The surface covered by this nanobody was a stretch of helices and flanking loops, with small and aromatic side chains in the middle and charged ones around the rim. It belonged to a glycosyltransferase family 2 protein from Neisseria gonorrhoeae. Every structure and outcome here came from a predictive model, with nothing measured at the bench.

The target sequence, possibly one domain of the protein, was: MQPLVSVLICAYNVEKYFAQSLATVVNQTWRNLDILIVDDGSTDGTLAIAKDFQKRDSRIKILAQAQNSGLIPSLNIGLDELAKSGGGGYIARTDADDIAAPGWIEKIVGEMEKDRSIIEMGAWREILSE

The nanobody started as: QVQLVESGGGLVQAGGSLRLSCTASGYTSRIILMAWYRQAPGKERELVAAIYPNFGPIYADSVKGRFTISRDNTKNTVSLQMDSLKPEDTAVYYCNALDADYERDRVYDFWGQGTQVTVSS

Modelled complex:
């Protein structure tokens, strides 16, 4: 079975590209995903796009902030939420305005599995973003 | 190569309707999104509506209830029915398609040339 990969996406005022970005995440060759979107108080259509995708893909969860706090606080909010699940998978981060290659997750997990014996620590293995 | 061909733009009075159409010609691997974007003078391009082949449509808040995106029976044509048009809808409308090529591990981002929609008050 494919190990779980939690995709963390921090979004703020990215309505221009967010539908394209999310389409590439939901269509990854790696199917065993949780997709956590932290909306950092967007004032444009970003949150509405996230909610529309969530209606159609049960792997998507949304944390919507009342006000913009910046990238680092948003990442920490997302990481804290993922920590509640108790670990046992990988975390991948992507920008809300990026187009992900179809095999992005599959390639990254493949590389991390090769290095498991050297760097495996704790409950989660972090995947550096592209 | 995929070519996106748009049609249906024009001049219309406020409150009127237009129907835009976009056809993807050429061979595609797997279209994962088709969308309409628009760009008004002096503004950045913005999403108007998107449709994913296995999911229903997505709309910008500014057009919900007035615009309807649909795919026709050919699967490579997307339409945008625009009703209750306002002067604020005046823009160049662009068709967009994302084609996922799983063999090359790339997503190709295709855009039409744009069609002008002008809504007079």
């Amino acid at each position: 079975m494919q190990p779980l990969v939690s995709v963390l996406i921090c979004a703020y005022n990215v309505e221009k590209y967010f539908a394209q970005s999310l389409a590439t995440v939901v269509n990854q060759t790696w199917r065993n995903l949780d997709i956590l979107i932290v909306d950092d108080g967007s004032t444009d259509g970003t949150l509405a796009i996230a909610k529309d995708f969530q209606k159609r893909d049960s792997r998507i969860k949304i944390l919507a902030q009342a006000q913009n706090s910046g990238l680092i606080p948003s990442l920490n909010i997302g990481l804290d939420e993922l920590a509640k699940s108790g670990g046992g998978g990988y975390i991948a981060r992507t920008d809300a305005d990026d187009i992900a290659a179809p095999g992005w997750i599959e390639k990254i997990v493949g590389e991390m599995e090769k290095d498991r014996s050297i760097i495996e620590m704790g409950a989660w293995r972090e995947i550096l973003s592209e | 190569q995929v070519q996106l061909v748009e049609s249906g733009g024009g001049l219309v009075q406020a409150g009127g309707s237009l129907r835009l159409s976009c056809t993807a010609s050429g061979y595609t691997s797997r279209i994962i999104l088709m969308a309409w974007y628009r760009q008004a003078p002096g503004k950045e391009r913005e999403l108007v509506a998107a449709i994913y082949p296995n999911f229903g449509p997505i709309y910008a808040d500014s057009v919900k209830g007035r615009f309807t995106i649909s795919r026709d029976n050919t699967k490579n044509t997307v339409s945008l029915q625009m009703d209750s048009l306002k002067p604020e809808d005046t823009a160049v409308y662009y068709c967009n398609a994302l084609d996922a090529d799983y063999e090359r591990d790339r997503v190709y981002d295709f855009w039409g040339q744009g069609t002008q929609v002008t809504v007079s008050s």

Numbering ran sequentially along each chain, without an antibody scheme. The binder's CDR1 lay against the target helix carrying A19 and A23, and CDR2 met the helix carrying F53 and R56. CDR3 reached from target Q20 to the loop around P102, while the framework met K16. Each candidate carried mutations in the binder and was compared with the baseline, the best design up to that point.

The first candidate combined N54D in CDR2 with R106D in CDR3, and it scored above the starting design. Position 54 had no steady contact before or after, position 106 only grazed target P102 either way, and binder Y37 lost its hydrogen bond to the backbone of target K16. The contacts did not explain the gain, though the more negative charge may have mattered. Both mutations entered the baseline.

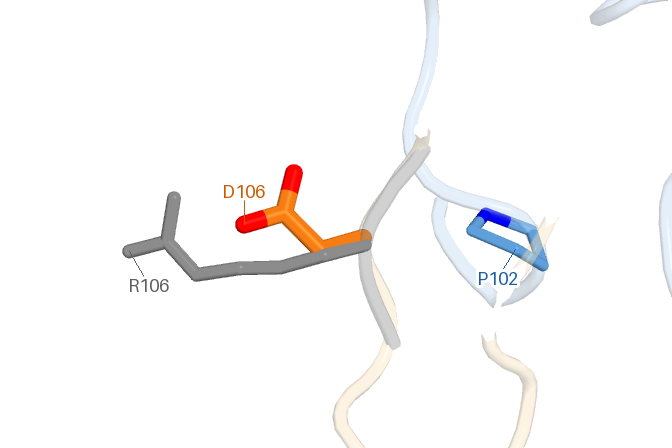
R106D beside target P102, with the old side chain in gray, the new one in orange and the target in blue. These views use one predicted model apiece and draw its polar contacts as dashes; some don't hold up in repeat predictions, and the text doesn't count them.

Next came L98G in CDR3, and predicted binding was far weaker. The leucine had rested against target Q20, and with glycine the model could not place the nanobody confidently. Removing the side chain probably left a gap and loosened the loop.

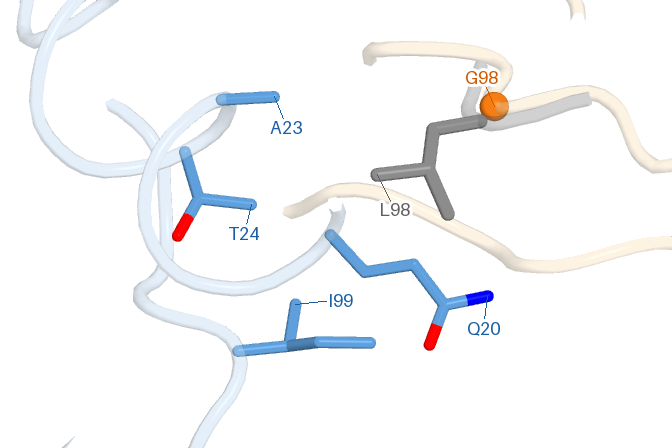
L98G overlaid on the baseline pose, near target Q20, A23, T24 and I99.

F55D in CDR2 with D105L in CDR3 scored far below the baseline. Binder F55 had leaned on target R56, and D105 had hydrogen bonded to the backbone of target G103. No reliable pose emerged. Aspartate lacks the ring's broad face and a leucine side chain cannot hydrogen bond, so either mutation could have been responsible.

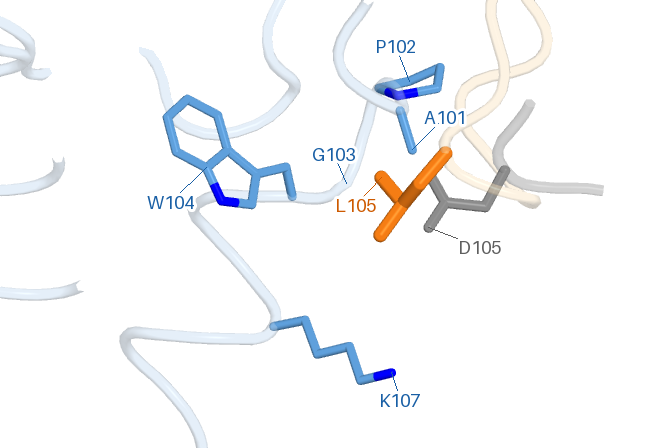
D105L overlaid on the baseline pose, near target P102, G103 and K107.

Pairing G56E in CDR2 with L98Y was expected to hurt greatly. The glycine had just brushed target R56, while the leucine lay against Q20. A glutamate might in principle pair with that arginine, but the binding mode became uncertain. Both side chains grew, which made crowding a possible cause.

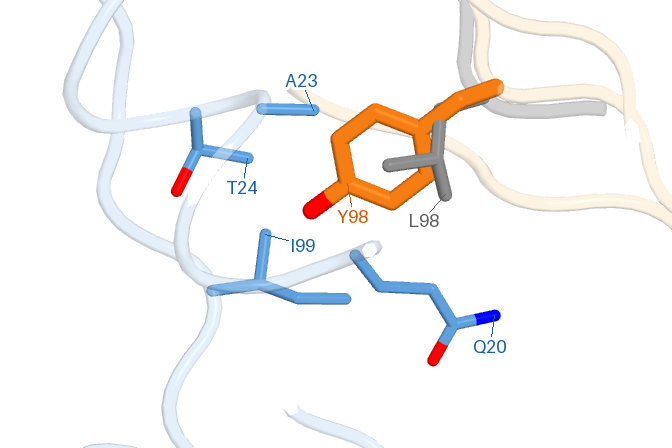
L98Y overlaid on the baseline pose, near target Q20, A23, T24 and I99.

With L33Y alone, in CDR1, predicted binding was stronger. Leucine had covered target A19 and A23, and tyrosine kept both while reaching Q20. Alanines leave a helix face fairly flat, which may have accommodated the ring. Elsewhere, binder Y37 regained its bond to target K16 and binder W111 settled against target Y17, although binder I32 left A23. L33Y was carried forward.

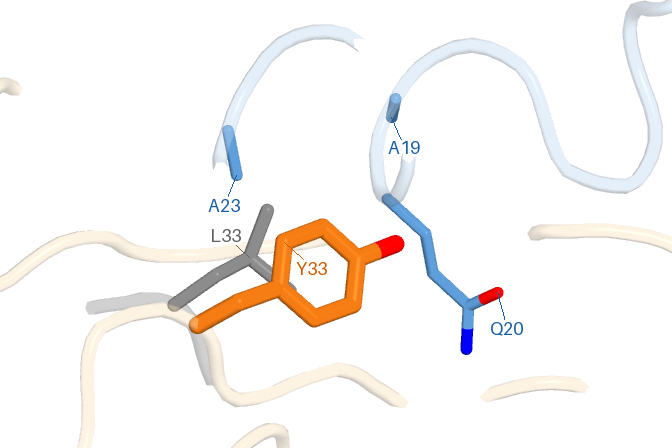
L33Y with target A19, Q20 and A23.

A candidate with two CDR2 mutations, Y52H and I58L, fell far below this baseline. Binder Y52 had touched target A23 and F53, and I58 had touched D52 and F53. The new complex was too uncertain to read. A more polar ring and a differently branched chain may have disturbed the fit around F53, but their effects could not be separated.

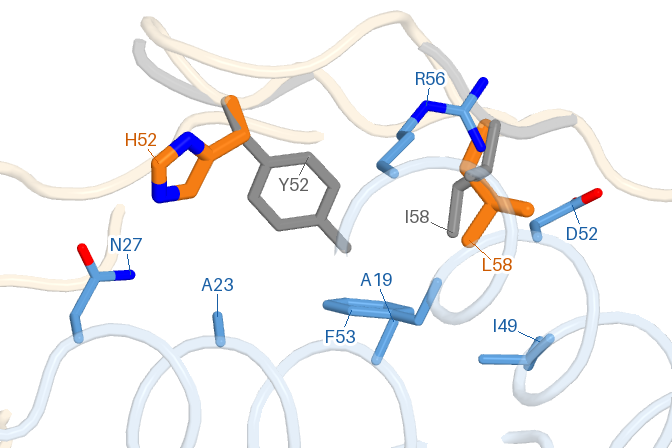
Y52H and I58L overlaid on the baseline pose, near target A23, D52 and F53.

Y33Q, together with D109N in CDR3, left predicted binding about the same. Glutamine kept only target A23 of the tyrosine's partners, while N109 stayed against target I99 and added a hydrogen bond to Q20. Other contacts shifted too: the binder gained packing against target I49 and F53 but lost Y17 and the bond to the K16 backbone. Gains and losses may have cancelled, and neither mutation was kept.

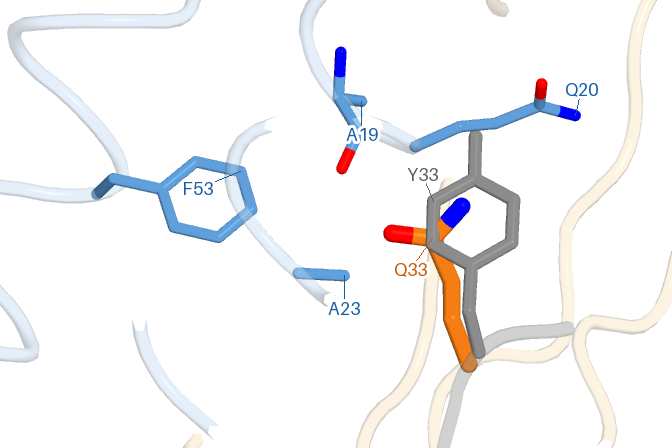
Y33Q with target A19, Q20, A23 and F53.

P57N in CDR2 with L98F scored far below the baseline. The proline's backbone had hydrogen bonded to target R56, and the leucine had met Q20. The model found no convincing placement for the variant. A ring may have been too bulky at 98, although once again it came with another mutation.

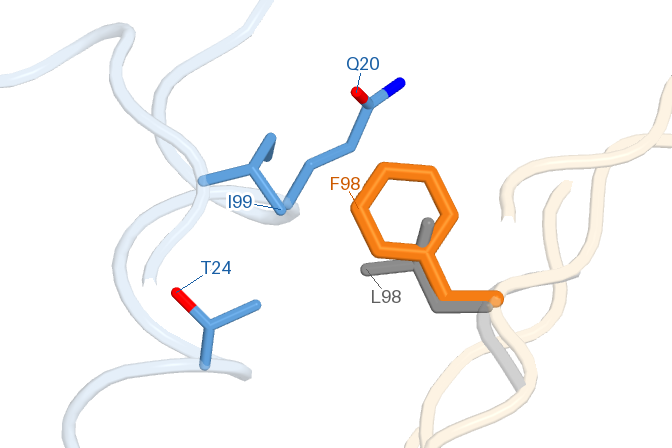
L98F with target Q20, T24 and I99.

For Y33I with P57T, predicted binding was weaker. Isoleucine covered target A19 and A23 without reaching Q20, and T57 only skimmed D52 and R56, with the backbone hydrogen bond gone. Binder Y52, F55 and W111 also lost contacts, suggesting a general loosening that could not be assigned to either mutation.

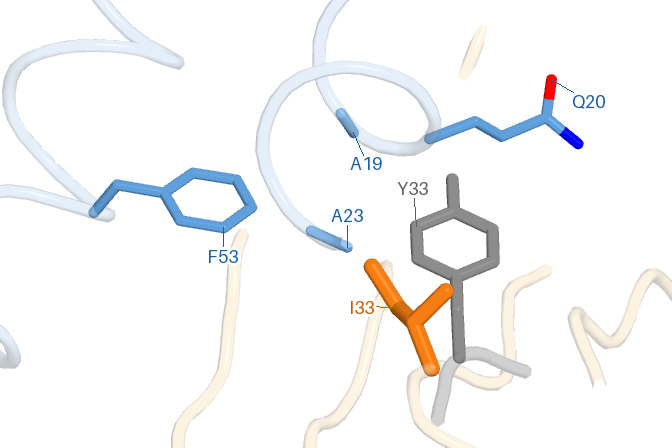
Y33I with target A19, Q20, A23 and F53.

P57T then appeared with Y52I, and this candidate scored above the baseline. Isoleucine gave up target A23 but held F53, and this time T57 preserved the backbone bond to R56. Binder F55 gained contact with target F53, while binder V107 lost T24. A smaller hydrophobic residue at 52 may have let CDR2 settle around F53, though neither mutation was tested alone. Both joined the baseline.

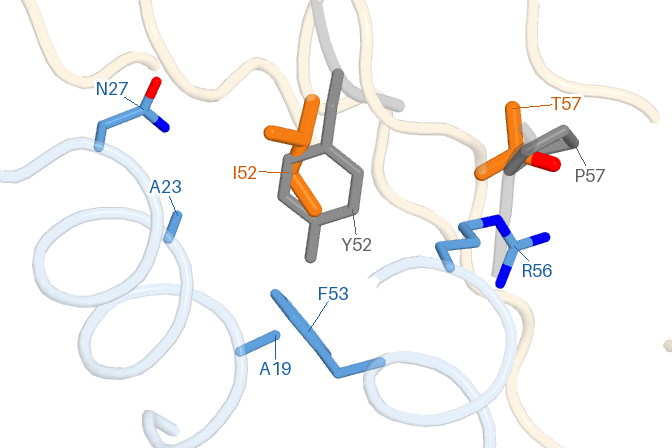
Y52I and P57T with target A23, F53 and R56.

Y33E with F110A in CDR3 was expected to hurt. Glutamate made only glancing contact with target Q20 and A23, and binder T57 lost its bond to R56, despite new packing against target K16 and I49 elsewhere. A charge probably suited the alanine patch poorly. Position 110 had no lasting target contact in either form, but losing its ring could have changed the loop's support.

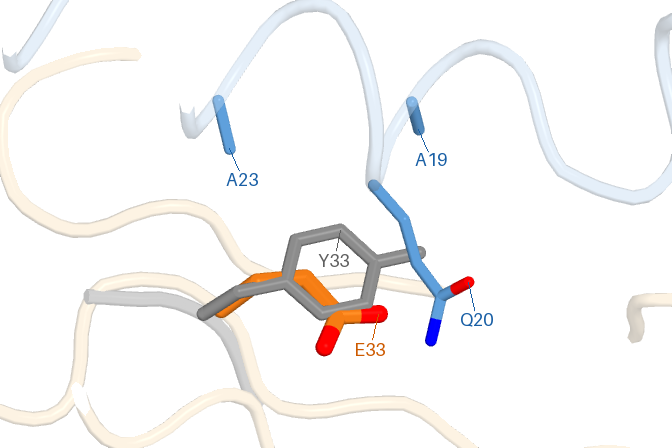
Y33E with target A19, Q20 and A23.

When I32N in CDR1 accompanied L98Y, predicted binding was far weaker. Binder I32 had sat against target T24 and N27, and L98 against Q20 and I99. No trustworthy pose remained to show new contacts. The result fitted a preference for leucine at 98, though the polar replacement at 32 may have contributed.

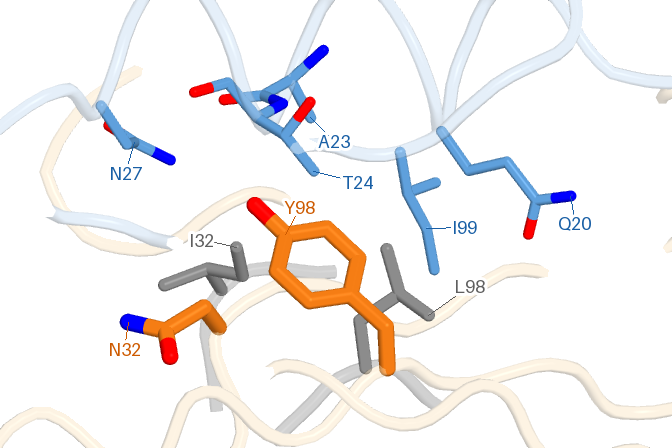
L98Y and I32N with target Q20, T24, N27 and I99.

The combination of F55W and D105R scored far below the baseline. Tryptophan retained target V26, R56 and D57 and added a backbone bond to R56, but lost F53. Arginine hardly engaged the target, giving up the aspartate's hydrogen bond to G103 and salt bridge with K107. Reversing the charge near that lysine was a plausible cost, alongside the altered CDR2 packing.

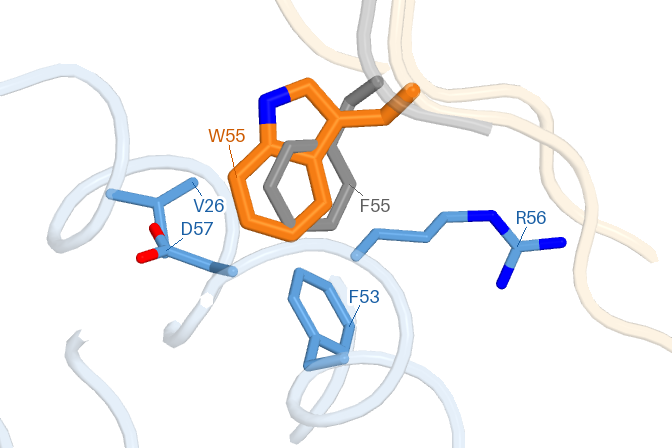
F55W with target V26, F53, R56 and D57.

I52R with D105W was expected to hurt severely. Binder I52 had contacted target F53, and D105 had engaged G103 and K107. The variant could not be positioned with confidence. It put a charge at a hydrophobic contact and a large ring at a charged one, and either mismatch might have been enough.

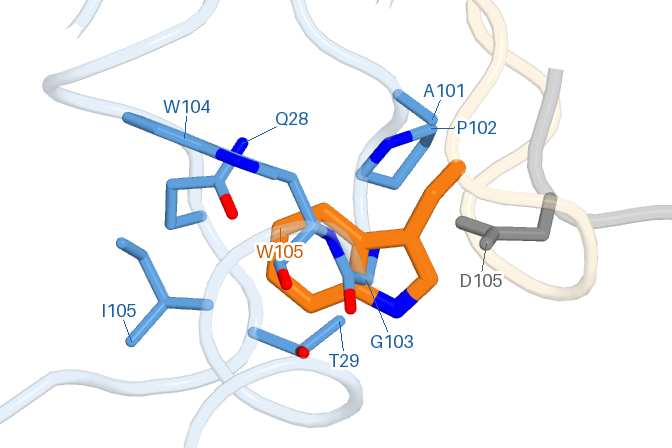
D105W overlaid on the baseline pose, near target T29, P102, G103 and W104.

Y102T in CDR3 scored about level with the baseline and was not retained. Tyrosine had lain across target T29 and P102, which threonine scarcely reached. The ring's contact apparently contributed little, a reminder that touching the target does not make a residue essential.

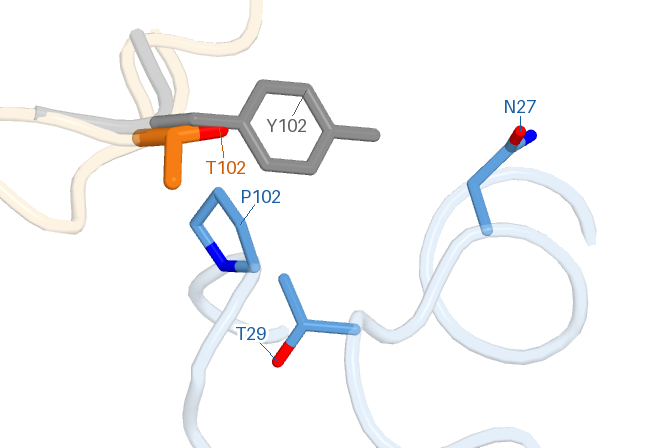
Y102T with target N27, T29 and P102.

The reversion Y33L left predicted binding essentially unchanged. Leucine kept target A19 and A23 but lost Q20, and the framework contacts gained with tyrosine disappeared. In exchange, binder L47 met target I49 and binder V107 met T24. Tyrosine's earlier advantage therefore seemed to depend on its surroundings, since CDR2 had changed in the meantime. The baseline kept Y33.

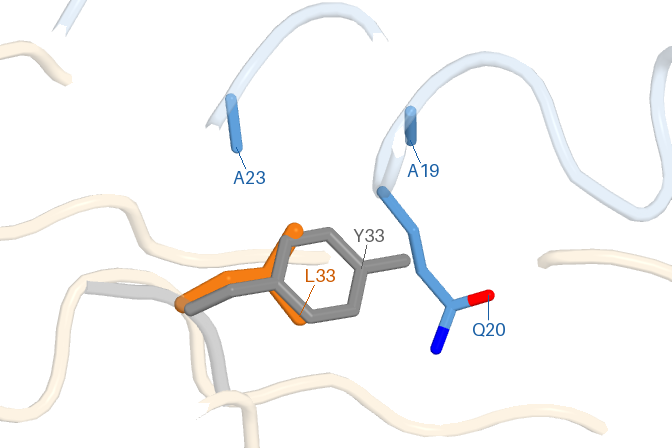
Y33L with target A19, Q20 and A23.

With I52N and the reversion D106R, the candidate fell far below the baseline. Asparagine lost hold of target F53, binder F55 came away from F53 and R56, and T57 lost its backbone bond. Position 106 still only grazed target P102. The lost contacts pointed toward a need for hydrophobic packing at 52, but the restored positive charge could also have counted.

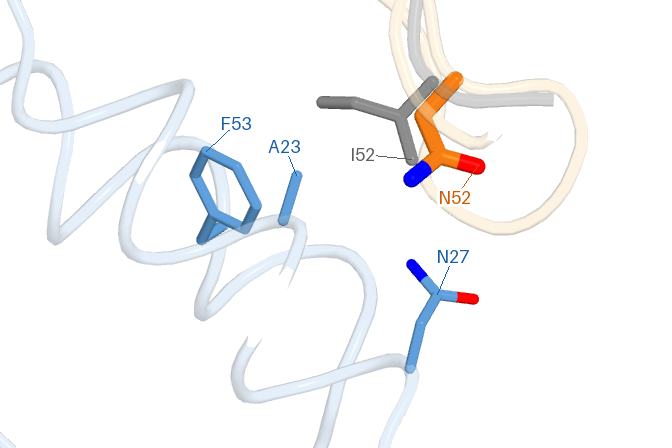
I52N with target A23, N27 and F53.

D105Y on its own made predicted binding weaker. Tyrosine stayed against target G103 and found a hydrogen bond to E106, but the bond to the G103 backbone and the K107 salt bridge were gone. Binder V107 also lost target P102. This single mutation suggested that the short acidic side chain suited the site better than a ring with a different polar partner.

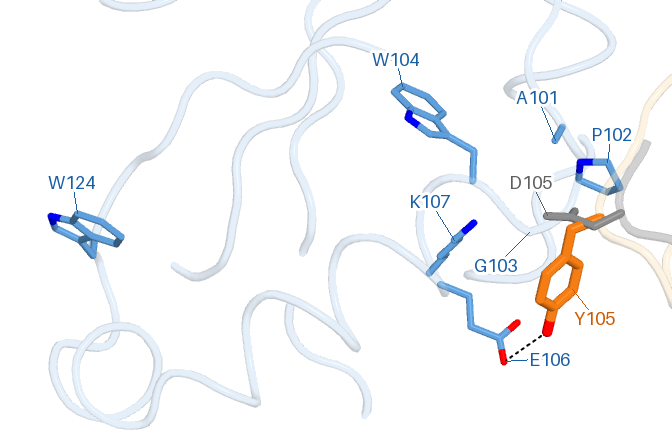
D105Y with target P102, G103, E106 and K107.

The best design overall thus carried L33Y, Y52I, N54D, P57T and R106D, and its predicted binding was far stronger than at the start, with a confidently modelled interface.

Its sequence was: QVQLVESGGGLVQAGGSLRLSCTASGYTSRIIYMAWYRQAPGKERELVAAIIPDFGTIYADSVKGRFTISRDNTKNTVSLQMDSLKPEDTAVYYCNALDADYERDDVYDFWGQGTQVTVSS

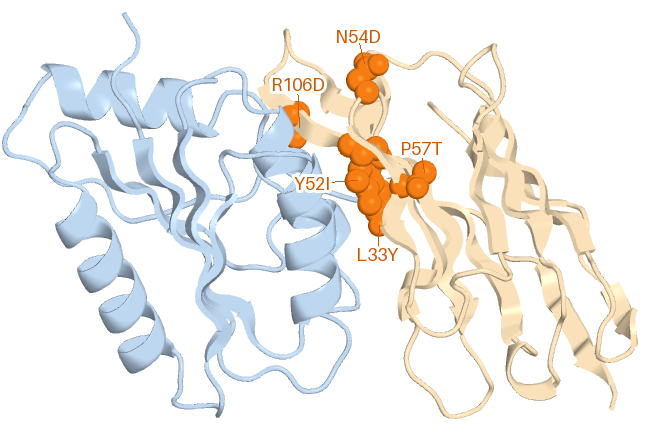
The whole final complex, with the target in pale blue, the binder in pale orange and the side chains that differ from the start as orange spheres.

So what did this target want from a binder? In CDR3, the predictions favored leucine at 98 against target Q20 and I99, and aspartate at 105 beside target G103 and K107, each supported by a single mutation. In CDR2, they favored a hydrophobic group of I52, F55 and I58 around target F53, with the backbone at 57 bonded to R56, although that evidence came from paired mutations. At binder position 33, tyrosine or leucine suited the alanine patch, and position 102 tolerated a smaller residue. Aspartates at 54 and 106 were favored together, without clear contacts. Binder N96 and D109 bonded to target Q20, and Y37 and E44 to K16, but none was tested alone.

The predictions argued against removing the side chain at 98 or replacing the acid at 105. With less certainty, because other mutations came along, they also disfavored rings at 98, polar or charged residues at 52, replacements for F55 and a negative charge at 33.